# Nanobody swaps against a bacterial UspA domain-containing protein

Target, a bacterial UspA domain-containing protein: MRILVGVDGSDPAQRAARHAFALASRLADSVTLVHVLPPPPVLSEPAVVPNMAELERHVYESGKAILDKLAGEGRAKGVQVETQILSGPAAEVLAEAARADDVEMVTVGSRGRTLVGSILLGGTSHRLVHICKKPVLIVH

Starting nanobody, numbered sequentially along the chain: EVKLVESGGGLVQPGGSLRLSCAASGSISVFFSMGWYRQTPGKQRDLVADIRVFGSTKYGDSVKGRFTISRDNTKNTVYLQMNSLKPEDTAVYYCYGSNLGETPYWGQGTQVTVSS

Backbone model:
Amino acid sequence: MRILVGVDGSDPAQRAARHAFALASRLADSVTLVHVLPPPPVLSEPAVVPNMAELERHVYESGKAILDKLAGEGRAKGVQVETQILSGPAAEVLAEAARADDVEMVTVGSRGRTLVGSILLGGTSHRLVHICKKPVLIVH
Amino acid sequence: EVKLVESGGGLVQPGGSLRLSCAASGSISVFFSMGWYRQTPGKQRDLVADIRVFGSTKYGDSVKGRFTISRDNTKNTVYLQMNSLKPEDTAVYYCYGSNLGETPYWGQGTQVTVSS
Repeated sequence: MRILVGVDGSDPAQRAARHAFALASRLADSVTLVHVLPPPPVLSEPAVVPNMAELERHVYESGKAILDKLAGEGRAKGVQVETQILSGPAAEVLAEAARADDVEMVTVGSRGRTLVGSILLGGTSHRLVHICKKPVLIVH
Repeated sequence: EVKLVESGGGLVQPGGSLRLSCAASGSISVFFSMGWYRQTPGKQRDLVADIRVFGSTKYGDSVKGRFTISRDNTKNTVYLQMNSLKPEDTAVYYCYGSNLGETPYWGQGTQVTVSS
């Protein structure tokens, strides 16, 4: 069995990951850390992106860095950790990933961050509670 | 383990069309880039088309205007629409998926044959 954790680099998401590591250690579960890429700017704005290739690389590398850092923390505690970068609307992506038979729960922070920075929005956790068919743990 | 599963190859007349698809079986991450290379006997693999996670594309010169690449990130799947096929397009087409900066995954290859 495994615990999914949605992570976006915010403090609540990091606390959610650390809580999931502690829980997985006691349950002899694994953890899968999931980062959902932010939506592409073309869908969110009419403005032309000056260098889409560099934006794509930066966004992907940022997600990988978030995952690698937290995975290192979990593995240092003896937890089996896997990472996933996914794309799409975050709550729907996490709910779909949770449909796997070996997923027992999804863990997320109570708030995330906006596409433009540090503003925390509860949209993903709120939506996930409505659509996810597995237990959802929200960590403050 | 991640595997790439290709489909859609076959025999077609000159001027015809084929649509290739390639899905990541057991994939857990969306690839930064996905695409197609092709290989004719005795030659190196040549880029056919590449598409990045937000839709940036690159095409080989010989297929520009005739081939269109697209992807569905929710299924981690890439498609290649091949129109106006020529005998010179005959090759084994290999799907690939690449995480940024590291080892690409390759499909087994699918034969496309364009003959009159």

All structures and binding outcomes here are computed predictions, not laboratory measurements.

Candidate 1. When you put S98E into the binder, predicted affinity for the target holds. Neither serine nor glutamate at this CDR3 position keeps up any contact with the target, which probably explains why the added charge makes little difference. The starting design remains the template, the best design so far and the one on which the next swap is made.

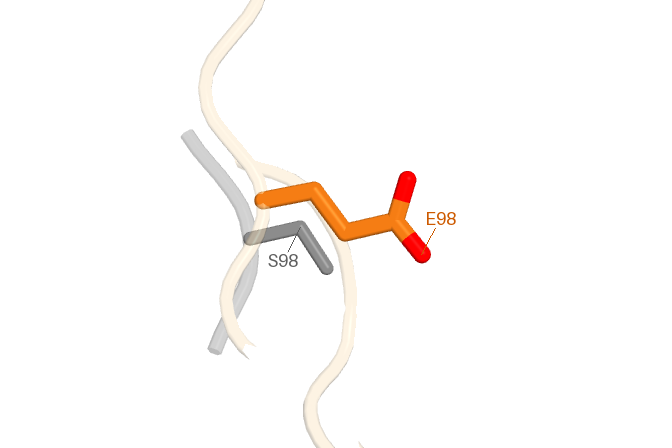
S98E, with the old side chain gray and the new one orange; target residues, blue in close-ups, are too distant to appear here. The close-ups each come from a single predicted structure, whose polar contacts are dashed; the text counts only contacts that most of the models share.

Candidate 2. The predicted effect of V30K with F32M on affinity is strongly detrimental. In the template's CDR1, V30 rests against target I85 and L86 and hydrogen-bonds through its backbone to target Y60 and I85, while F32 lies on E56, R57 and Y60 of a target helix. The candidate cannot be placed reliably on the target. Putting a charged lysine against hydrophobic residues is a plausible cause, but its effect cannot be separated from the loss of the aromatic ring.

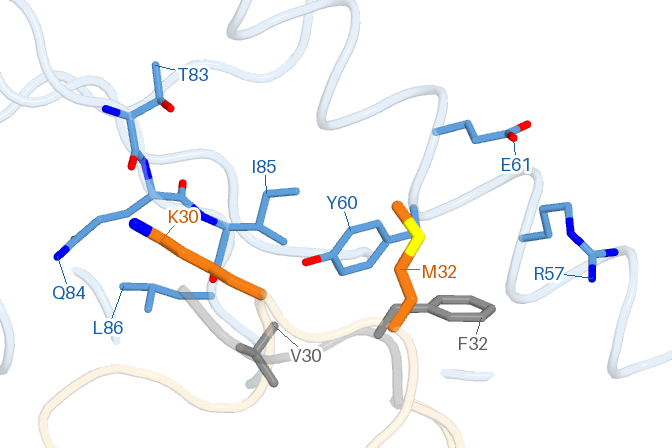
V30K and F32M, overlaid on the template's pose beside target R57, Y60, E61 and T83 to L86.

Candidate 3. As a variant of the template, I28A is predicted to be a much weaker binder. I28 in CDR1 only grazes target Q84 and L86, yet shortening it to alanine leaves no dependable binding arrangement. Such light contact does not explain so large a loss; the isoleucine may instead help hold the loop in shape.

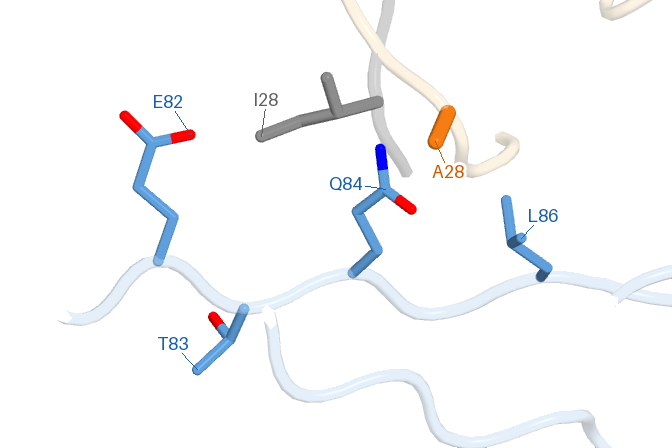
I28A, overlaid on the template's pose near target E82, T83, Q84 and L86.

Candidate 4. When you put F32W and F54Y into the binder, modelled affinity falls sharply. The template's F32 sits on the target helix, and its F54, in CDR2, lies against target P40, M52, E56 and V59. Both swaps keep an aromatic ring while adding bulk and a polar group, and the binder's placement becomes uncertain. One or both sites may lack room for the larger side chain.

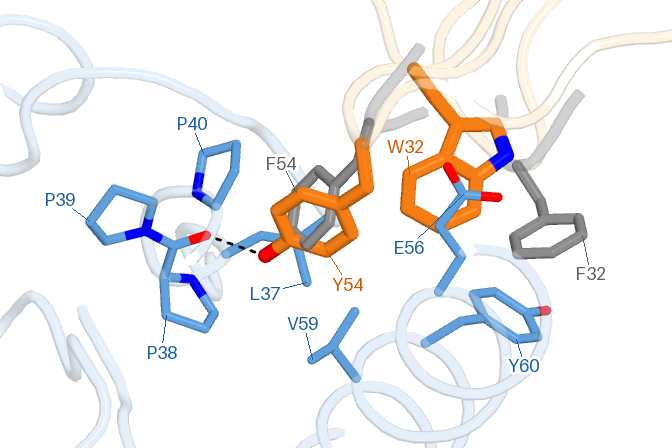
F32W and F54Y with target L37 to P40, E56, V59 and Y60.

Candidate 5. The expected effect of V30G with F54L on affinity is detrimental. Binder G30 keeps the backbone hydrogen bond to target Y60 but loses valine's packing on target I85 and L86 and its backbone pairing with I85. Binder L54 settles against target L37, M52, L55, E56 and V59. The nanobody shifts: its V53 reaches target L37, while its S29 and G55 lose their hydrogen bonds to target I85 and E56, respectively. The loosened hold on the target strand around I85 is a likely cost, though neither swap is tested alone.

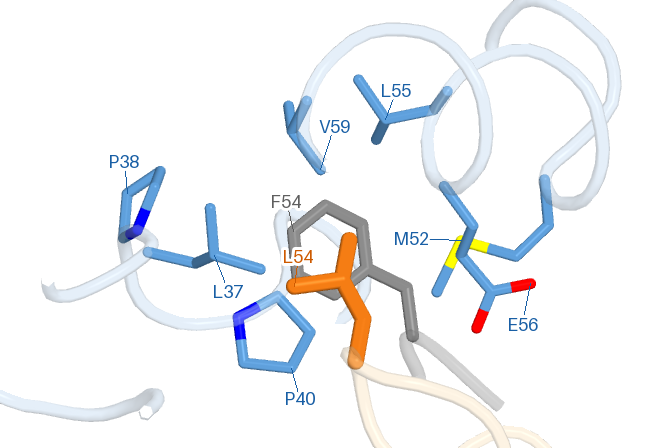
F54L among target L37, P38, P40, M52, L55, E56 and V59.

Candidate 6. As a variant of the template, F32Y with G55A is predicted to be about as effective a binder. Y32 preserves the ring's contacts with target E56, R57 and Y60 and adds a hydrogen bond to the R57 backbone. In CDR2, A55 makes the same backbone hydrogen bond to target E56 as glycine. Binder R52 also no longer sits close to the positive charge of target R57. These changes bring no clear net gain, so the template stays.

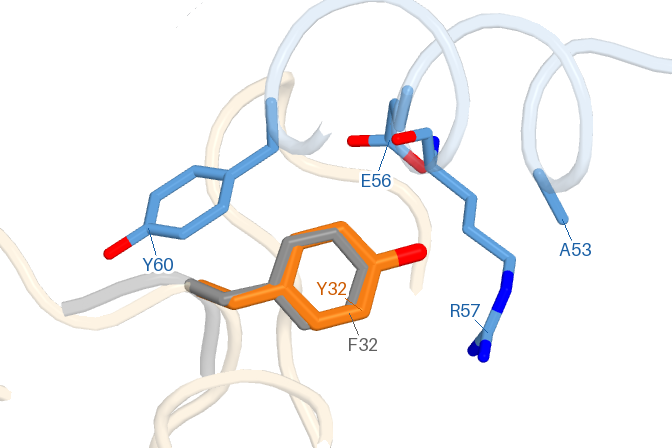
F32Y beside target A53, E56, R57 and Y60.

Candidate 7. When you put F32D into the binder, predicted affinity drops steeply. Phenylalanine covers target E56, R57 and Y60, whereas the aspartate version finds no convincing position on the target. A short, charged side chain offers little surface for packing and could be repelled by target E56. This lone swap suggests that binder position 32 needs nonpolar bulk.

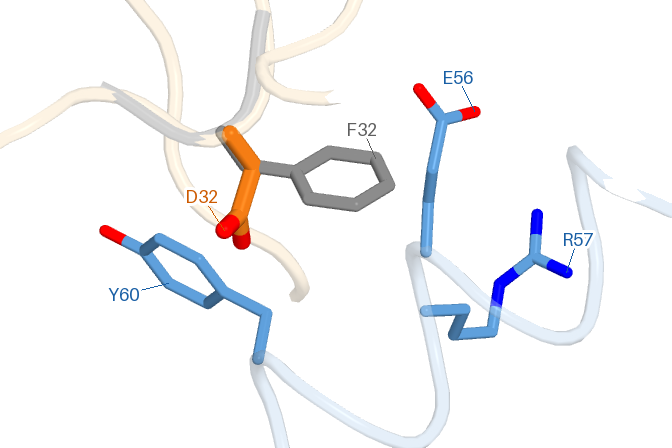
F32D, overlaid on the template's pose against target E56, R57 and Y60.

Candidate 8. The computed effect of R52L with F54L on affinity is beneficial. In the template's CDR2, R52 leans on target E56 but brings its positive charge close to target R57. Leucine keeps the E56 contact, adds one with target A53 and removes that charge. Binder L54 retains the packing and backbone hydrogen bond to target E56, though it gives up phenylalanine's contacts with target P40, M52 and V59. Binder V53 now touches target L37 and bonds through its backbone to target E56, and framework residue N73 gains a hydrogen bond to target S87. Relief of repulsion and a better-seated loop may both contribute, and the credit belongs to the pair. Both swaps enter the template.

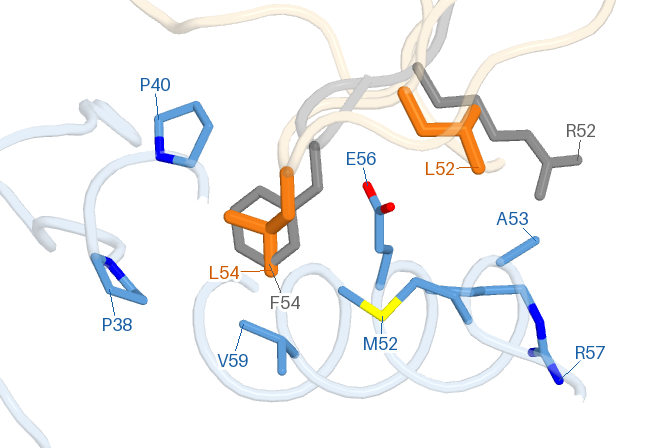
R52L and F54L with target P38, P40, M52, A53, E56, R57 and V59.

Candidate 9. As a variant of the new template, N99F is predicted to be a stronger binder. N99 in CDR3 hydrogen-bonds to target Y60, while the phenylalanine only brushes that residue. Elsewhere, binder S27 gains a backbone hydrogen bond to target Q84, and binder I28 stops packing against Q84. The local contacts do not account for the gain, which may come indirectly from a small adjustment of CDR1. N99F joins R52L and F54L in the template.

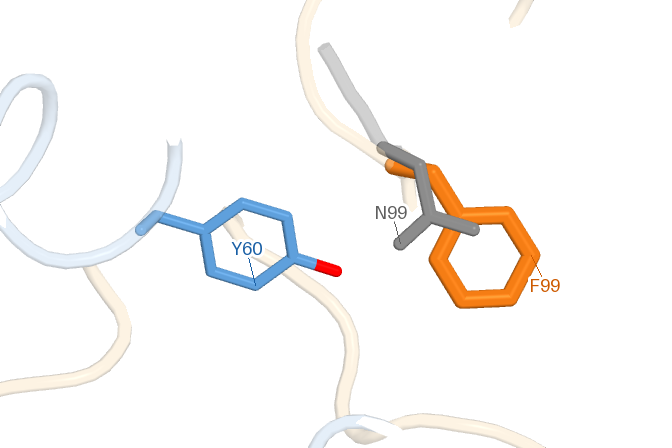
N99F next to target Y60.

Candidate 10. When you put F32L and S56Y into the binder, expected affinity stays about level. L32 still lies on target R57 and Y60 but no longer reaches E56. In CDR2, Y56 loses serine's side-chain hydrogen bond to target E56, keeps the backbone one, and gains packing against target M52 and A53. Binder L100 also loses contact with target R57. The new packing may offset the losses, and neither swap is carried forward.

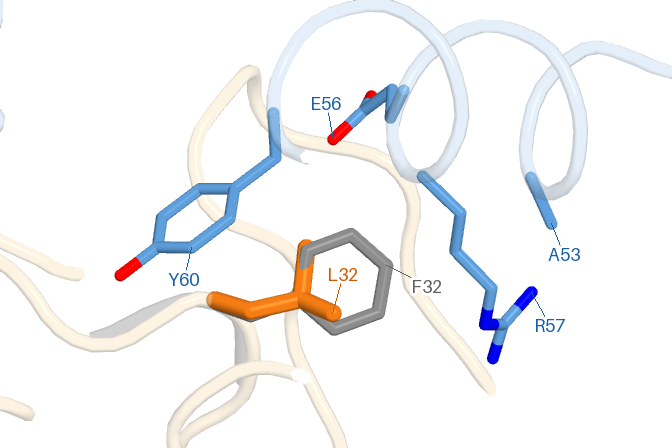
F32L beside target A53, E56, R57 and Y60.

Candidate 11. The modelled effect of S29L on affinity is severely detrimental. S29 in CDR1 nestles against target I85 and hydrogen-bonds to its backbone. Leucine has no hydroxyl to make that bond and forms no lasting target contact, and the nanobody docks in a different way. A small polar side chain seems to help fix CDR1 against the target strand.

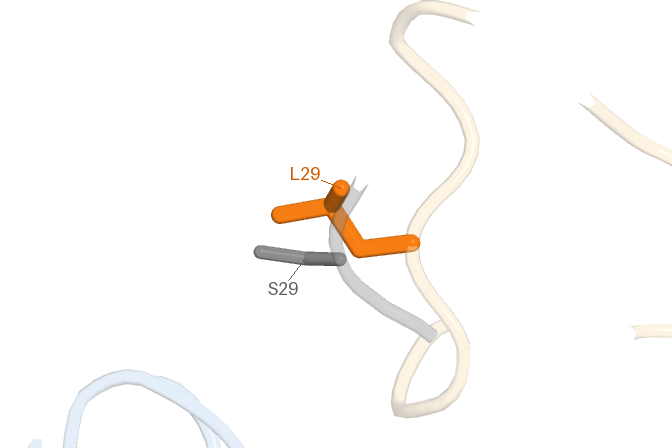
S29L, with the template overlaid on the candidate's pose and no target residue near enough to draw.

Candidate 12. As a variant of the template, F31I with G55V is expected to bind far more weakly. The template's F31, in CDR1, has only a glancing contact with target Y60, and its G55 backbone bonds to target E56. No reliable complex emerges for the candidate. Alanine is tolerated at position 55 in candidate 6, so branched valine may exceed what the CDR2 turn can accommodate, but losing F31 could equally disturb CDR1.

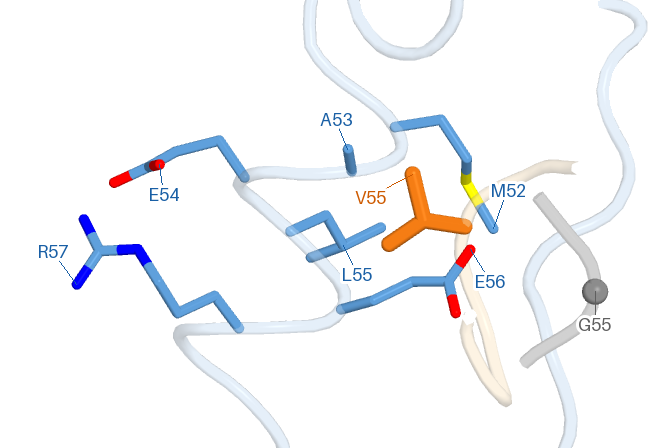
G55V, overlaid on the template's pose along target M52 to R57.

Candidate 13. When you put L54F and S56F into the binder, computed affinity falls a long way. Binder L54 and S56 both hold target E56 through their backbones, with leucine adding packing and serine a side-chain hydrogen bond. With both rings present, the binding geometry is unresolved. The starting design accommodates F54 and candidate 10 accommodates Y56, so the trouble may lie in this crowded combination more than in a ring at either site.

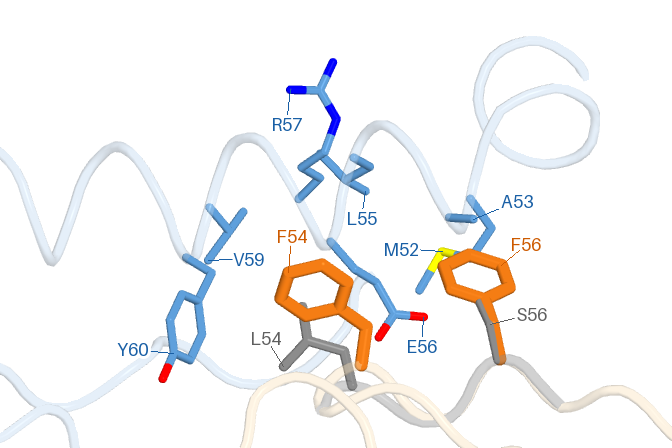
L54F and S56F, overlaid on the template's pose near target M52, A53, L55, E56, R57, V59 and Y60.

Candidate 14. The predicted effect of S29I on affinity is strongly detrimental. Isoleucine trades serine's hydrogen bond and close fit at target I85 for faint contact with target Y60, T83 and I85. Binder S27 also loses its backbone bond to target Q84. As with leucine, extra hydrophobic surface appears unable to replace the hydroxyl.

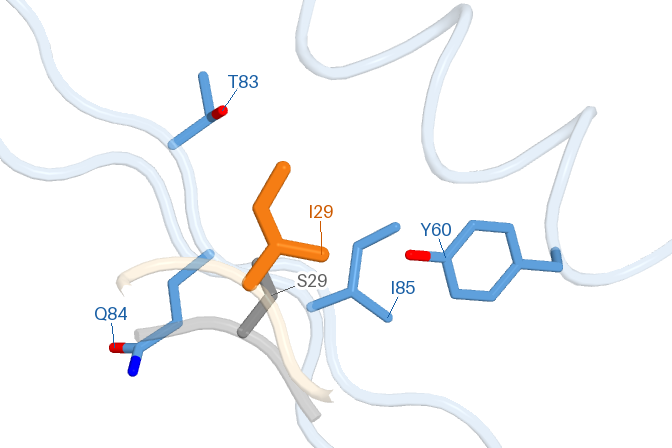
S29I with target Y60, T83, Q84 and I85.

Candidate 15. As a variant of the template, S29P is modelled as a much weaker binder. Proline only skims target T83, Q84 and I85. Serine's bond to the target I85 backbone is gone, as is the backbone bond from binder S27 to target Q84. Proline is compact but cannot donate a hydrogen bond, which again points to that bond's importance, although its rigid ring may also distort the loop.

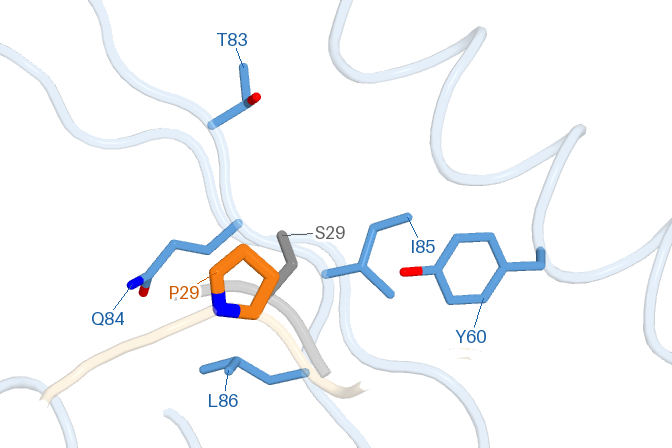
S29P near target Y60 and T83 to L86.

Candidate 16. When you put S56N into the binder, predicted affinity declines sharply. Binder S56 engages target E56 with both backbone and hydroxyl, while the asparagine version has no trustworthy placement. Losing the hydroxyl's bond cannot be the whole reason, since candidate 10 manages without it. Asparagine may offer neither serine's short-range geometry nor tyrosine's compensating packing.

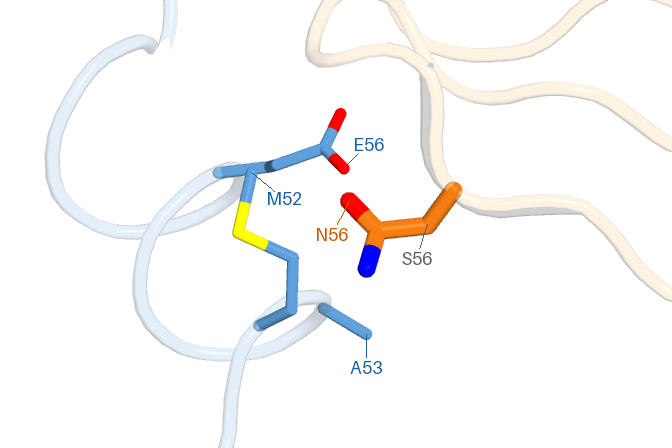
S56N, overlaid on the template's pose beside target M52, A53 and E56.

Candidate 17. From L100E, essentially no effect on affinity is expected. Glutamate at this CDR3 position lies against target R57, Y60 and E61, just as leucine does. It forms a salt bridge with target R57 but also comes close to the negative charge of target E61, so attraction and repulsion may roughly cancel. The template keeps leucine.

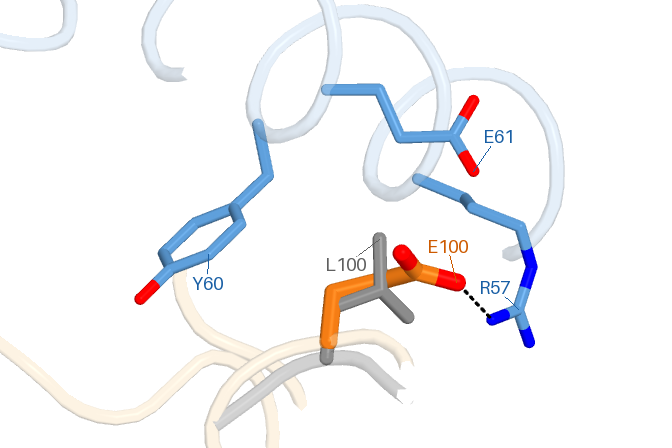
L100E with target R57, Y60 and E61.

The best design overall is candidate 9, which carries R52L, F54L and N99F. It has a confidently modelled interface and is predicted to bind far better than the starting nanobody.

Final sequence: EVKLVESGGGLVQPGGSLRLSCAASGSISVFFSMGWYRQTPGKQRDLVADILVLGSTKYGDSVKGRFTISRDNTKNTVYLQMNSLKPEDTAVYYCYGSFLGETPYWGQGTQVTVSS

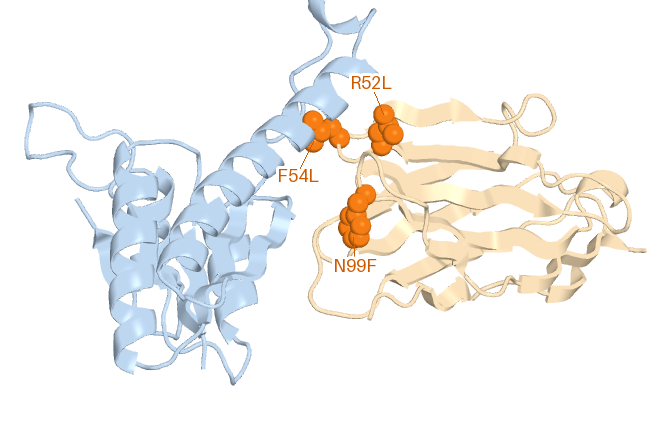
The whole final complex, with the target pale blue, the binder pale orange and the side chains changed by R52L, F54L and N99F as orange spheres.

The predictions favor a binder that holds both the target strand at Q84 to L86 and the target helix around E56, R57 and Y60. On the strand, binder S27 bonds to Q84, S29 bonds to the I85 backbone, and V30 supplies backbone pairing and hydrophobic packing, with framework N73 bonding to nearby target S87. Serine is strongly preferred at binder position 29 over leucine, isoleucine or proline, and I28 is worth keeping despite its light contact. On the helix, binder position 32 favors a largely nonpolar side chain: phenylalanine fits, and tyrosine and leucine are each tolerated within a paired swap.

In CDR2, the predictions favor backbone hydrogen bonds from positions 53 to 56 converging on target E56, with leucines together at 52 and 54, a small residue at 55 and serine at 56, where tyrosine is also tolerated alongside F32L. In CDR3 they prefer phenylalanine to asparagine at 99 and accept either leucine or glutamate at 100. They argue against aspartate at binder position 32, asparagine at 56 and, more tentatively, a positive charge beside target R57. Replacing V30, or adding bulk at two helix-facing positions as in candidates 4 and 13, also looks risky, though that evidence comes only from paired swaps.